Mutational analysis of a minibinder for apolipoprotein M

Target, apolipoprotein M from Cypriniformes: MLMNTLWGVVGSVMGLLYTGIQVMVPCLPPAPLSNDVISTDVYMGTWHFVAAAAWDEDDLKSFKTTDSSVLHIQKGTNGTLTATEGYRVGDKCQKNTWSYYISSVTEPFLFRTDFDAFVLIWDGKFVNCPSCIIIFLVDENEEASALLFARNEVTPDEVIQEFESKMECVLMDDVIKAPLKKGYCKLDEAA

Starting minibinder: MMSPPDARIAEKLARLLRKFEDKRRRKKRRRDDDDDDDDDDEAFRAFADFLQRLLQRILQKAAR

A model of the two together, with the target as the first chain:
């Protein structure tokens, strides 16, 4: 039996809760991915929208009207990342393209071209889904939203529940799940 | 540099934190007295700590 089982169990648990467990506290957001990590092939390609949370009620209403969204991330020109979104409203798929400047390879900020809005990306381990990411968007008015994306087209309910729980930590109590009544758009089909 | 100046980023993070605190205060005022508030205070401290770490990275970069 290890020595720390005798005494140190109570003291060690309290110490871990105060100092060591601070790193592991479920509500504390992890460090966002740095830009050099996001820029690797691991994060490029297709991501499927699963759920969203937001501070702003208008953003929540917008998420409710969107049946599905699929996102394709690729490297752009001159230190940018390009995200192409195909989303469904009603029966129609539509396409948008977004570009973000990579602020610095060691920093996590992805700025829009106007520099008034940025995203941070959290590893899906934050919600017990290594094949997921969370895109945390801060707009020009400092309204925040969080978007859960997954590699797979089907995401277990347990992951969505964990996302809901974690988003309470940033005062996002309402989570809108993608309805997926008509499936994801194919990016070659989106306008 | 392609990114905004470090001072502008720090200012935006400060505004974000103030907006978060304002939303927390409004939520706290709407609750029953018995439905506490420890979770919202923990969330504020966690979010503030997160933003503080981002800010320290910026300040350490600027100090070099």
């Amino acid at each position: 039996m290890l020595m720390n089982t005798l005494w140190g169990v109570v003291g060690s648990v309290m110490g871990l809760l105060y100092t060591g467990i601070q790193v592991m506290v479920p509500c504390l957001p992890p460090a966002p991915l740095s830009n050099d990590v996001i820029s690797t092939d691991v994060y490029m390609g297709t991501w499927h929208f699963v759920a969203a949370a937001a501070w702003d009620e208008d953003d929540l209403k917008s998420f409710k009207t969107t049946d599905s969204s699929v996102l394709h991330i690729q490297k752009g020109t001159n230190g940018t990342l390009t995200a192409t979104e195909g989303y469904r409203v009603g029966d129609k798929c539509q396409k948008n393209t977004w570009s973000y400047y990579i602020s610095s390879v060691t920093e996590p900020f992805l700025f829009r071209t106007d520099f008034d809005a940025f995203v941070l990306i959290w590893d899906g381990k934050f919600v017990n889904c290594p094949s997921c990411i969370i895109i945390f968007l801060v707009d020009e008015n400092e309204e925040a939203s969080a978007l859960l994306f997954a590699r797979n087209e089907v995401t277990p309910d347990e992951v969505i529940q964990e996302f809901e729980s974690k988003m309470e930590c940033v005062l996002m109590d309402d989570v809108i799940k993608a309805p997926l009544k008509k499936g994801y758009c194919k990016l070659d089909e989106a306008a | 540099m392609m990114s905004p100046p470090d001072a502008r980023i720090a200012e935006k993070l400060a505004r974000l934190l103030r907006k978060f605190e304002d939303k927390r205060r409004r939520k706290k005022r709407r609750r029953d007295d018995d439905d506490d508030d420890d979770d919202d205070d923990e969330a504020f401290r966690a979010f503030a700590d997160f933003l503080q770490r981002l800010l320290q990275r910026i300040l350490q970069k600027a100090a070099r």

All structures and binding effects described here are computed predictions, plausible but unmeasured.

1. Phe44Asn, in the binder's second helix, left the ranking essentially unchanged. Phenylalanine had made no steady contact, whereas asparagine hydrogen-bonded to the backbone of target Glu168 and Cys169 and touched Leu171. Binder Phe50 meanwhile lost target Trp122. The starting sequence remained the working design.

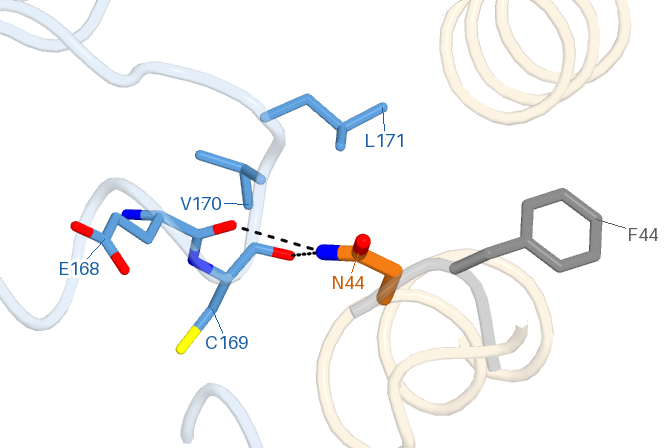
Phe44Asn beside target Glu168, Cys169, Val170 and Leu171, with the old side chain gray, the new one orange and target residues blue. Only one of the repeated predictions is pictured each time, with dashes for its possible hydrogen bonds; a bond that most other predictions lack is treated as absent in the text.

2. Leu16Phe/Leu54Met produced a predicted gain. In the first helix, Phe16 kept leucine's contacts with target Trp55, Val138 and Glu142 and added Phe118, Phe136 and Ala144, suggesting that a ring better filled this largely hydrophobic patch. In the second, Met54 settled against target Pro108 and Phe109, which leucine had only grazed. The pose also shifted, and neither mutation could be credited alone. Both entered the working design.

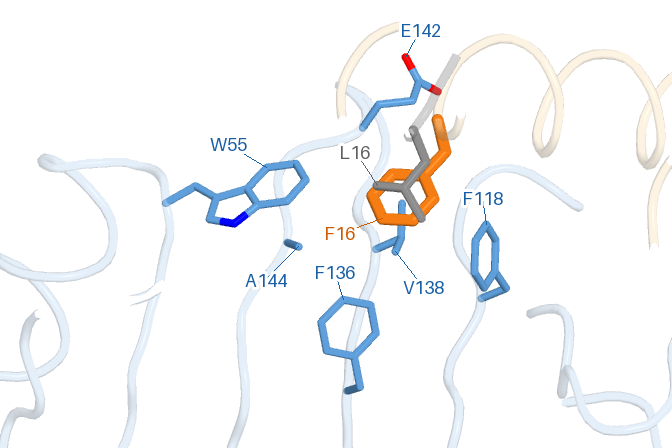
Leu16Phe among target Trp55, Phe118, Phe136, Val138, Glu142 and Ala144.

3. Met1Gly had no appreciable effect on rank. Neither residue at the binder's N-terminus made steady contact with the target, and methionine was retained.

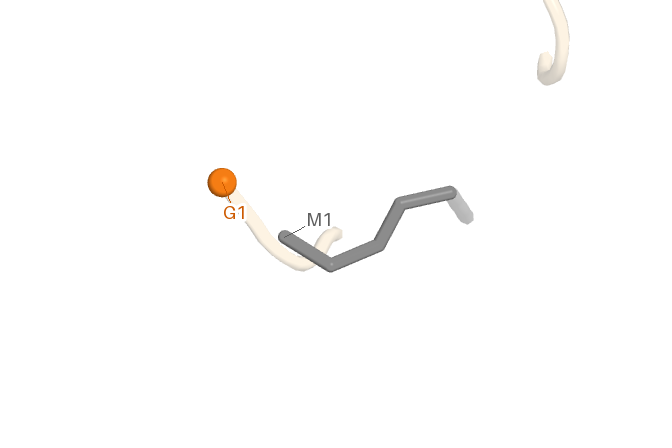
Met1Gly, with the old binder overlaid on the new pose and no target residue near enough to draw.

4. Arg8Trp ranked level with the working design and was not adopted. This first-helix arginine had touched target Phe115, hydrogen-bonded to the Asp114 backbone and formed a salt bridge with Asp116. Tryptophan gave up the polar bonds and lay against target Phe111 and Phe115, so aromatic packing may have compensated.

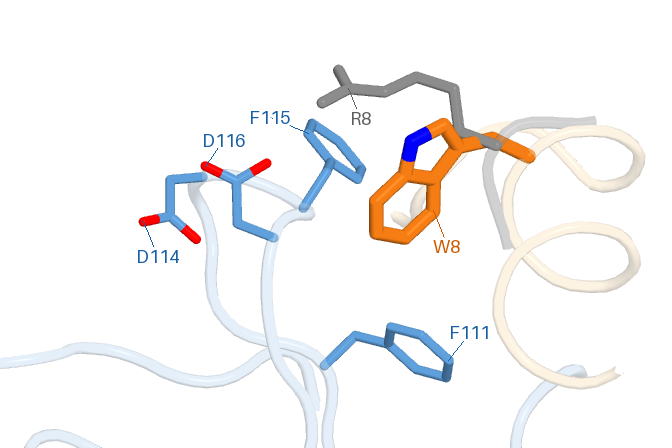
Arg8Trp near target Phe111, Asp114, Phe115 and Asp116.

5. With Lys19Ala, the modelled interface held steady. From the first helix, lysine had lain along target Trp55 and Glu142, bonded to the Asn141 backbone and paired with Glu143. Alanine kept only faint contact with Trp55 and Glu142, implying that these interactions added little overall. Lys19 stayed.

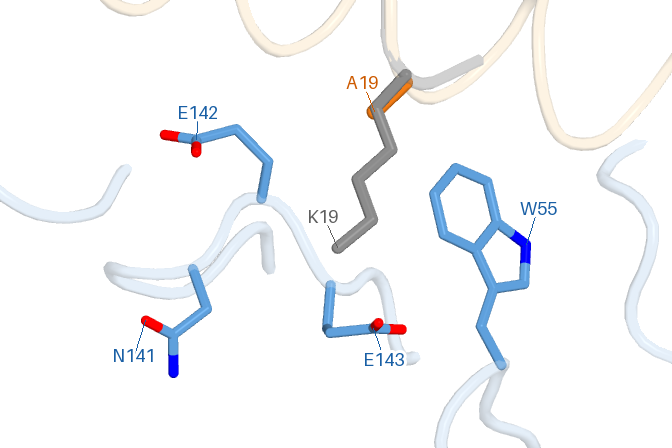
Lys19Ala near target Trp55, Asn141, Glu142 and Glu143.

6. Arg8Ile/Arg57Tyr brought neither a predicted gain nor a loss. Ile8 touched target Phe115 without arginine's polar bonds. In the second helix, Tyr57 exchanged a hydrogen bond to the backbone of target Glu107 for contact with Val105. Trading polar for nonpolar contacts seemed to break even, and both arginines were kept.

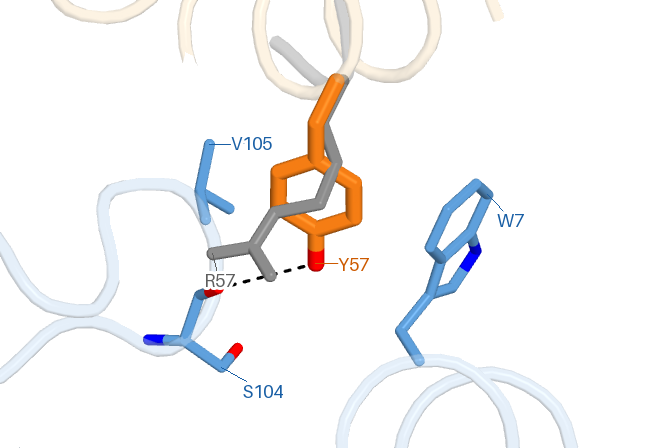
Arg57Tyr near target Trp7, Ser104 and Val105, with the old binder overlaid on the new pose.

7. Asp40Leu ranked higher. Aspartate, early in the second helix, had lacked a steady partner, but leucine rested against target Glu168 and Cys169. Replacing a negative charge near a glutamate with a nonpolar surface probably helped. Binder Ala43, Ala46 and Phe47 also gained target Val25, Ile21 and Trp122, respectively, although Phe47 lost Phe136 and binder Phe16 lost Glu142 and Ala144. Leu40 joined the working design.

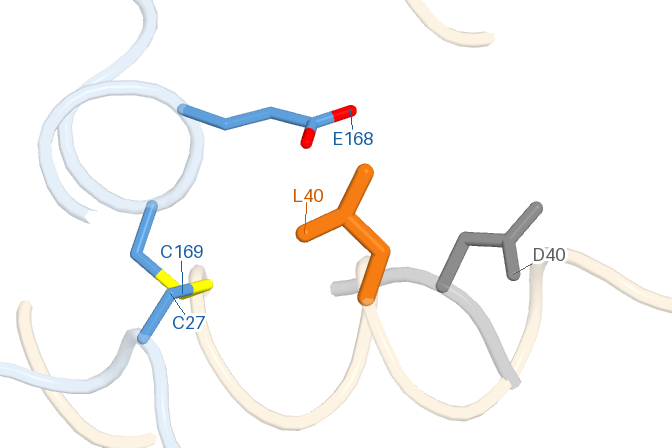
Asp40Leu near target Cys27, Glu168 and Cys169, with the old binder overlaid on the new pose.

8. Arg15Trp/Lys23Gln, both in the first helix, gave a predicted loss and was discarded. Trp15 still touched target Glu142 but could not form arginine's salt bridge, while Gln23 lay against target Trp55 as lysine had. Binder Lys19 lost its bond to target Asn141, and binder Leu40 lost Cys169. Removing positive charge beside an acidic surface may have been costly, though the two effects were not separated.

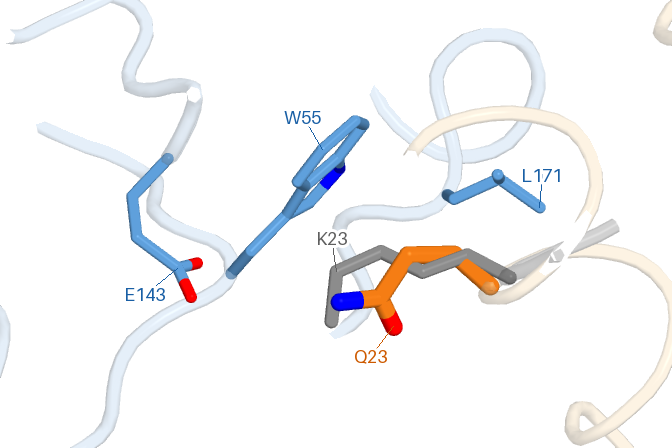
Lys23Gln near target Trp55, Glu143 and Leu171.

9. The modelled interface deteriorated with Arg8Trp/Lys23Tyr. Trp8 touched target Phe115 but again lacked the bonds to Asp114 and Asp116. Tyr23 kept target Trp55 and added packing and a hydrogen bond with Glu143. Because Arg8Trp had been neutral in an earlier background, suspicion fell on Tyr23, although its contacts did not explain the loss. Neither mutation was kept.

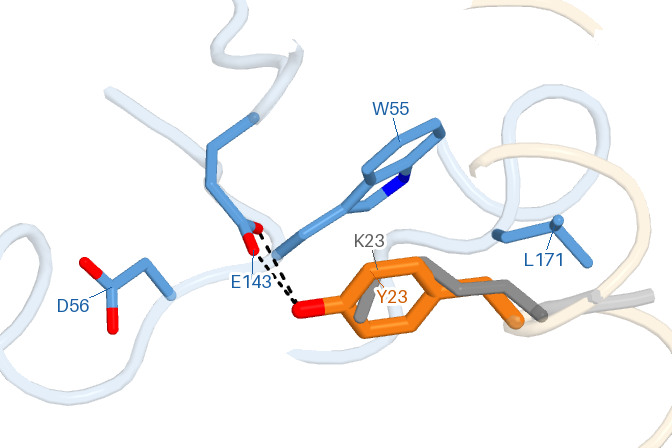
Lys23Tyr near target Trp55, Asp56, Glu143 and Leu171.

10. Phe50Tyr/Leu51Gln, in the second helix, ranked lower and was set aside. Tyr50 preserved phenylalanine's contacts with target Tyr18 and Pro32, but Gln51 lost leucine's hold on Phe109. Binder Ala43 and Ala46 also parted from target Val25 and Ile21. Both mutations added polarity to a hydrophobic face, a likely but unseparated cause of the decline.

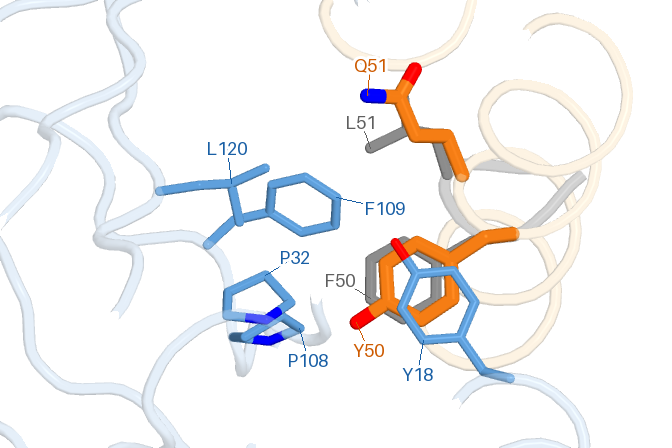
Phe50Tyr/Leu51Gln near target Tyr18, Pro32, Pro108, Phe109 and Leu120.

11. Pro5Asp/Asp39Glu ranked about the same as the working design, which was retained. At the start of the first helix, Asp5 met target Phe115 more fully than proline had. In the second, Glu39 only skimmed target Val25, against which aspartate had rested. These small changes may have offset each other.

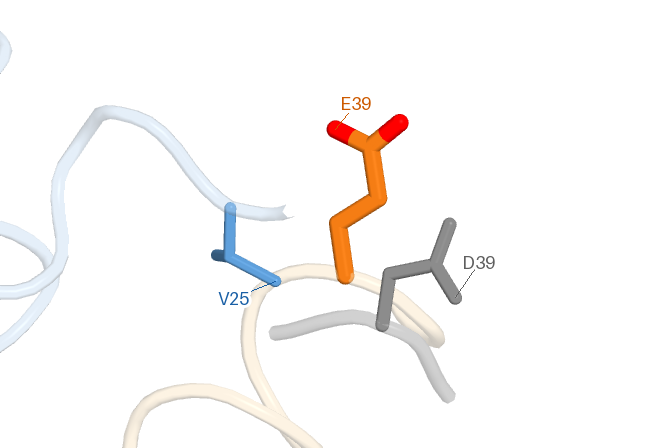
Asp39Glu beside target Val25.

12. A predicted loss followed Pro5Leu/Leu40Phe, and the pair was dropped. Leu5 made firmer contact with target Phe115 than proline, but Phe40 lost leucine's contacts with target Glu168 and Cys169. The rigid ring probably fitted this site poorly, although a cost from Leu5 could not be excluded.

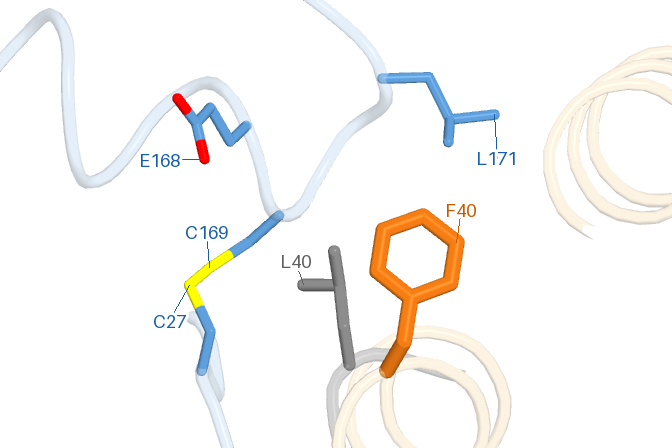
Leu40Phe near target Cys27, Glu168, Cys169 and Leu171.

13. Lys19Leu/Phe47Tyr ranked far lower and was rejected. The binder could no longer be placed reliably, so no new contacts could be assigned. Lys19 had engaged target Trp55 and Asn141 to Glu143, and Phe47, in the second helix, had nestled among target Pro29, Trp122 and Val170. Since alanine had been tolerated at position 19, a hydroxyl in this nonpolar pocket was the likelier problem, though Leu19 was never tested alone.

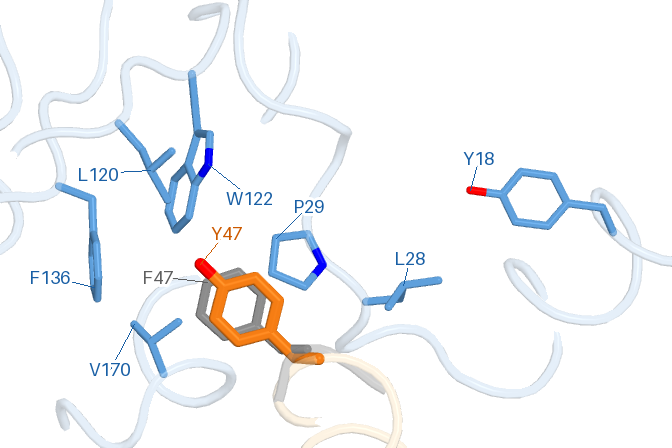
Phe47Tyr among target Tyr18, Leu28, Pro29, Leu120, Trp122, Phe136 and Val170.

14. With Asp6Glu/Glu42Leu, the modelled interface improved. Neither original residue had made steady contact. Glu6, in the first helix, just brushed target Val105, while Leu42, in the second, lay against target Ile21. Extending the hydrophobic face to this target helix was the more evident explanation, but the mutations were not tested separately. Both passed into the working design.

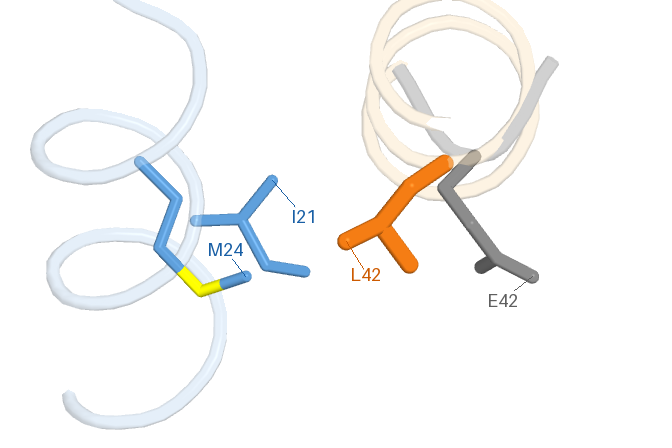
Glu42Leu beside target Ile21 and Met24.

15. Arg8Trp/Lys23Arg ranked lower and was not carried forward. Trp8 again kept target Phe115 while losing the polar bonds. Arg23 retained target Trp55, hydrogen-bonded to its backbone and reached Leu171, but binder Lys19 lost Trp55 and binder Asp39 lost target Val25. Every design replacing Lys23 had now fared worse, even with the charge preserved. This suggested a preference for lysine itself, although each had carried a second mutation.

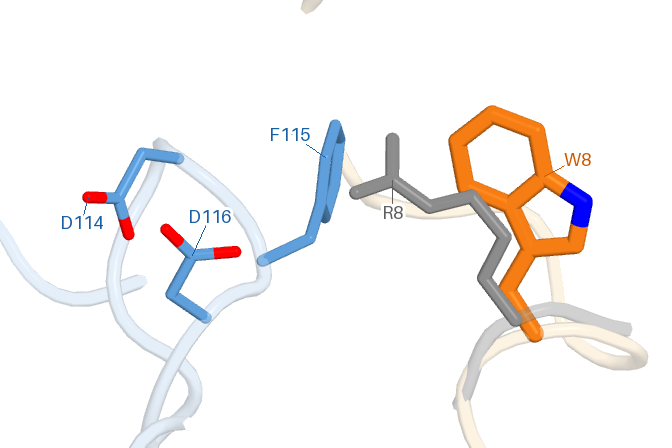
Arg8Trp near target Asp114, Phe115 and Asp116.

16. Ala46Leu/Phe47Leu caused a large predicted loss, leaving the working design unchanged. Leu46 kept alanine's contacts with target Ile21 and Leu28 but lost Tyr18. Leu47 surrendered target Pro29 and Trp122 and only grazed Leu28, Cys169 and Val170, while binder Phe20 also lost Val170. Leucine probably underfilled the phenylalanine's pocket, and extra bulk at position 46 may have contributed.

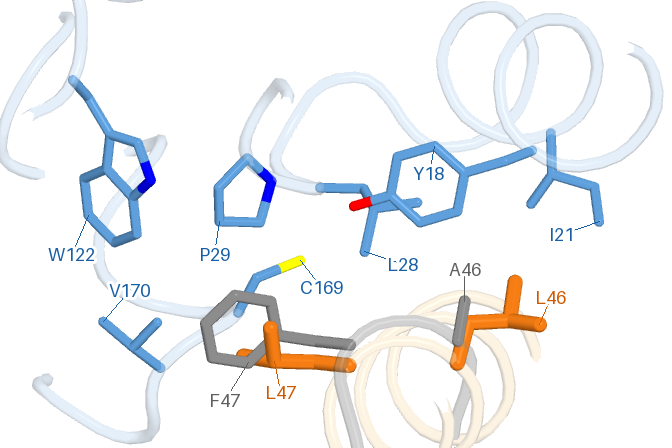
Ala46Leu/Phe47Leu among target Tyr18, Ile21, Leu28, Pro29, Trp122, Cys169 and Val170.

The best design overall was design 14, which carried Asp6Glu/Leu16Phe/Asp40Leu/Glu42Leu/Leu54Met. It ranked far higher than the starting minibinder, and its interface was predicted with confidence.

Final minibinder: MMSPPEARIAEKLARFLRKFEDKRRRKKRRRDDDDDDDDLDLAFRAFADFLQRMLQRILQKAAR

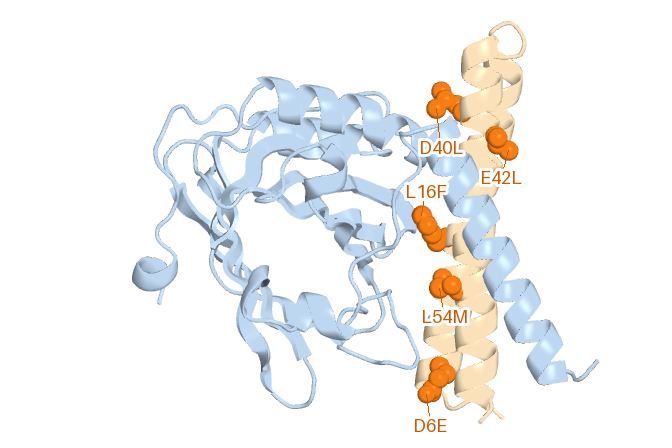
The final complex, with the target pale blue, the binder pale orange and side chains that differ from the start shown as orange spheres.

Against this target, the predictions favored a broad hydrophobic face spanning both binder helices. Its apparent anchors were Phe16, against target Trp55, Phe118, Phe136 and Val138, and Phe47, against target Pro29, Trp122 and Val170. Binder Leu51 and Met54 covered target Phe109, Phe50 met target Pro32, and the small Ala46 fitted against target Tyr18, Ile21 and Leu28. At the edge, leucine was favored over an acidic residue at binder position 40, facing target Glu168 and Cys169, and probably at 42, facing target Ile21.

Beside the target's acidic Glu142 and Glu143, the predictions favored keeping binder Arg15 and Lys23, whereas positions 8 and 19 tolerated loss of their salt bridges. On the evidence of paired mutations, the changes to avoid were replacing Phe47 with tyrosine or leucine, enlarging Ala46, adding polarity at 50 and 51, placing phenylalanine at 40 and substituting Lys23. New hydrogen bonds alone did not ensure a predicted gain; each design that improved had added nonpolar contact.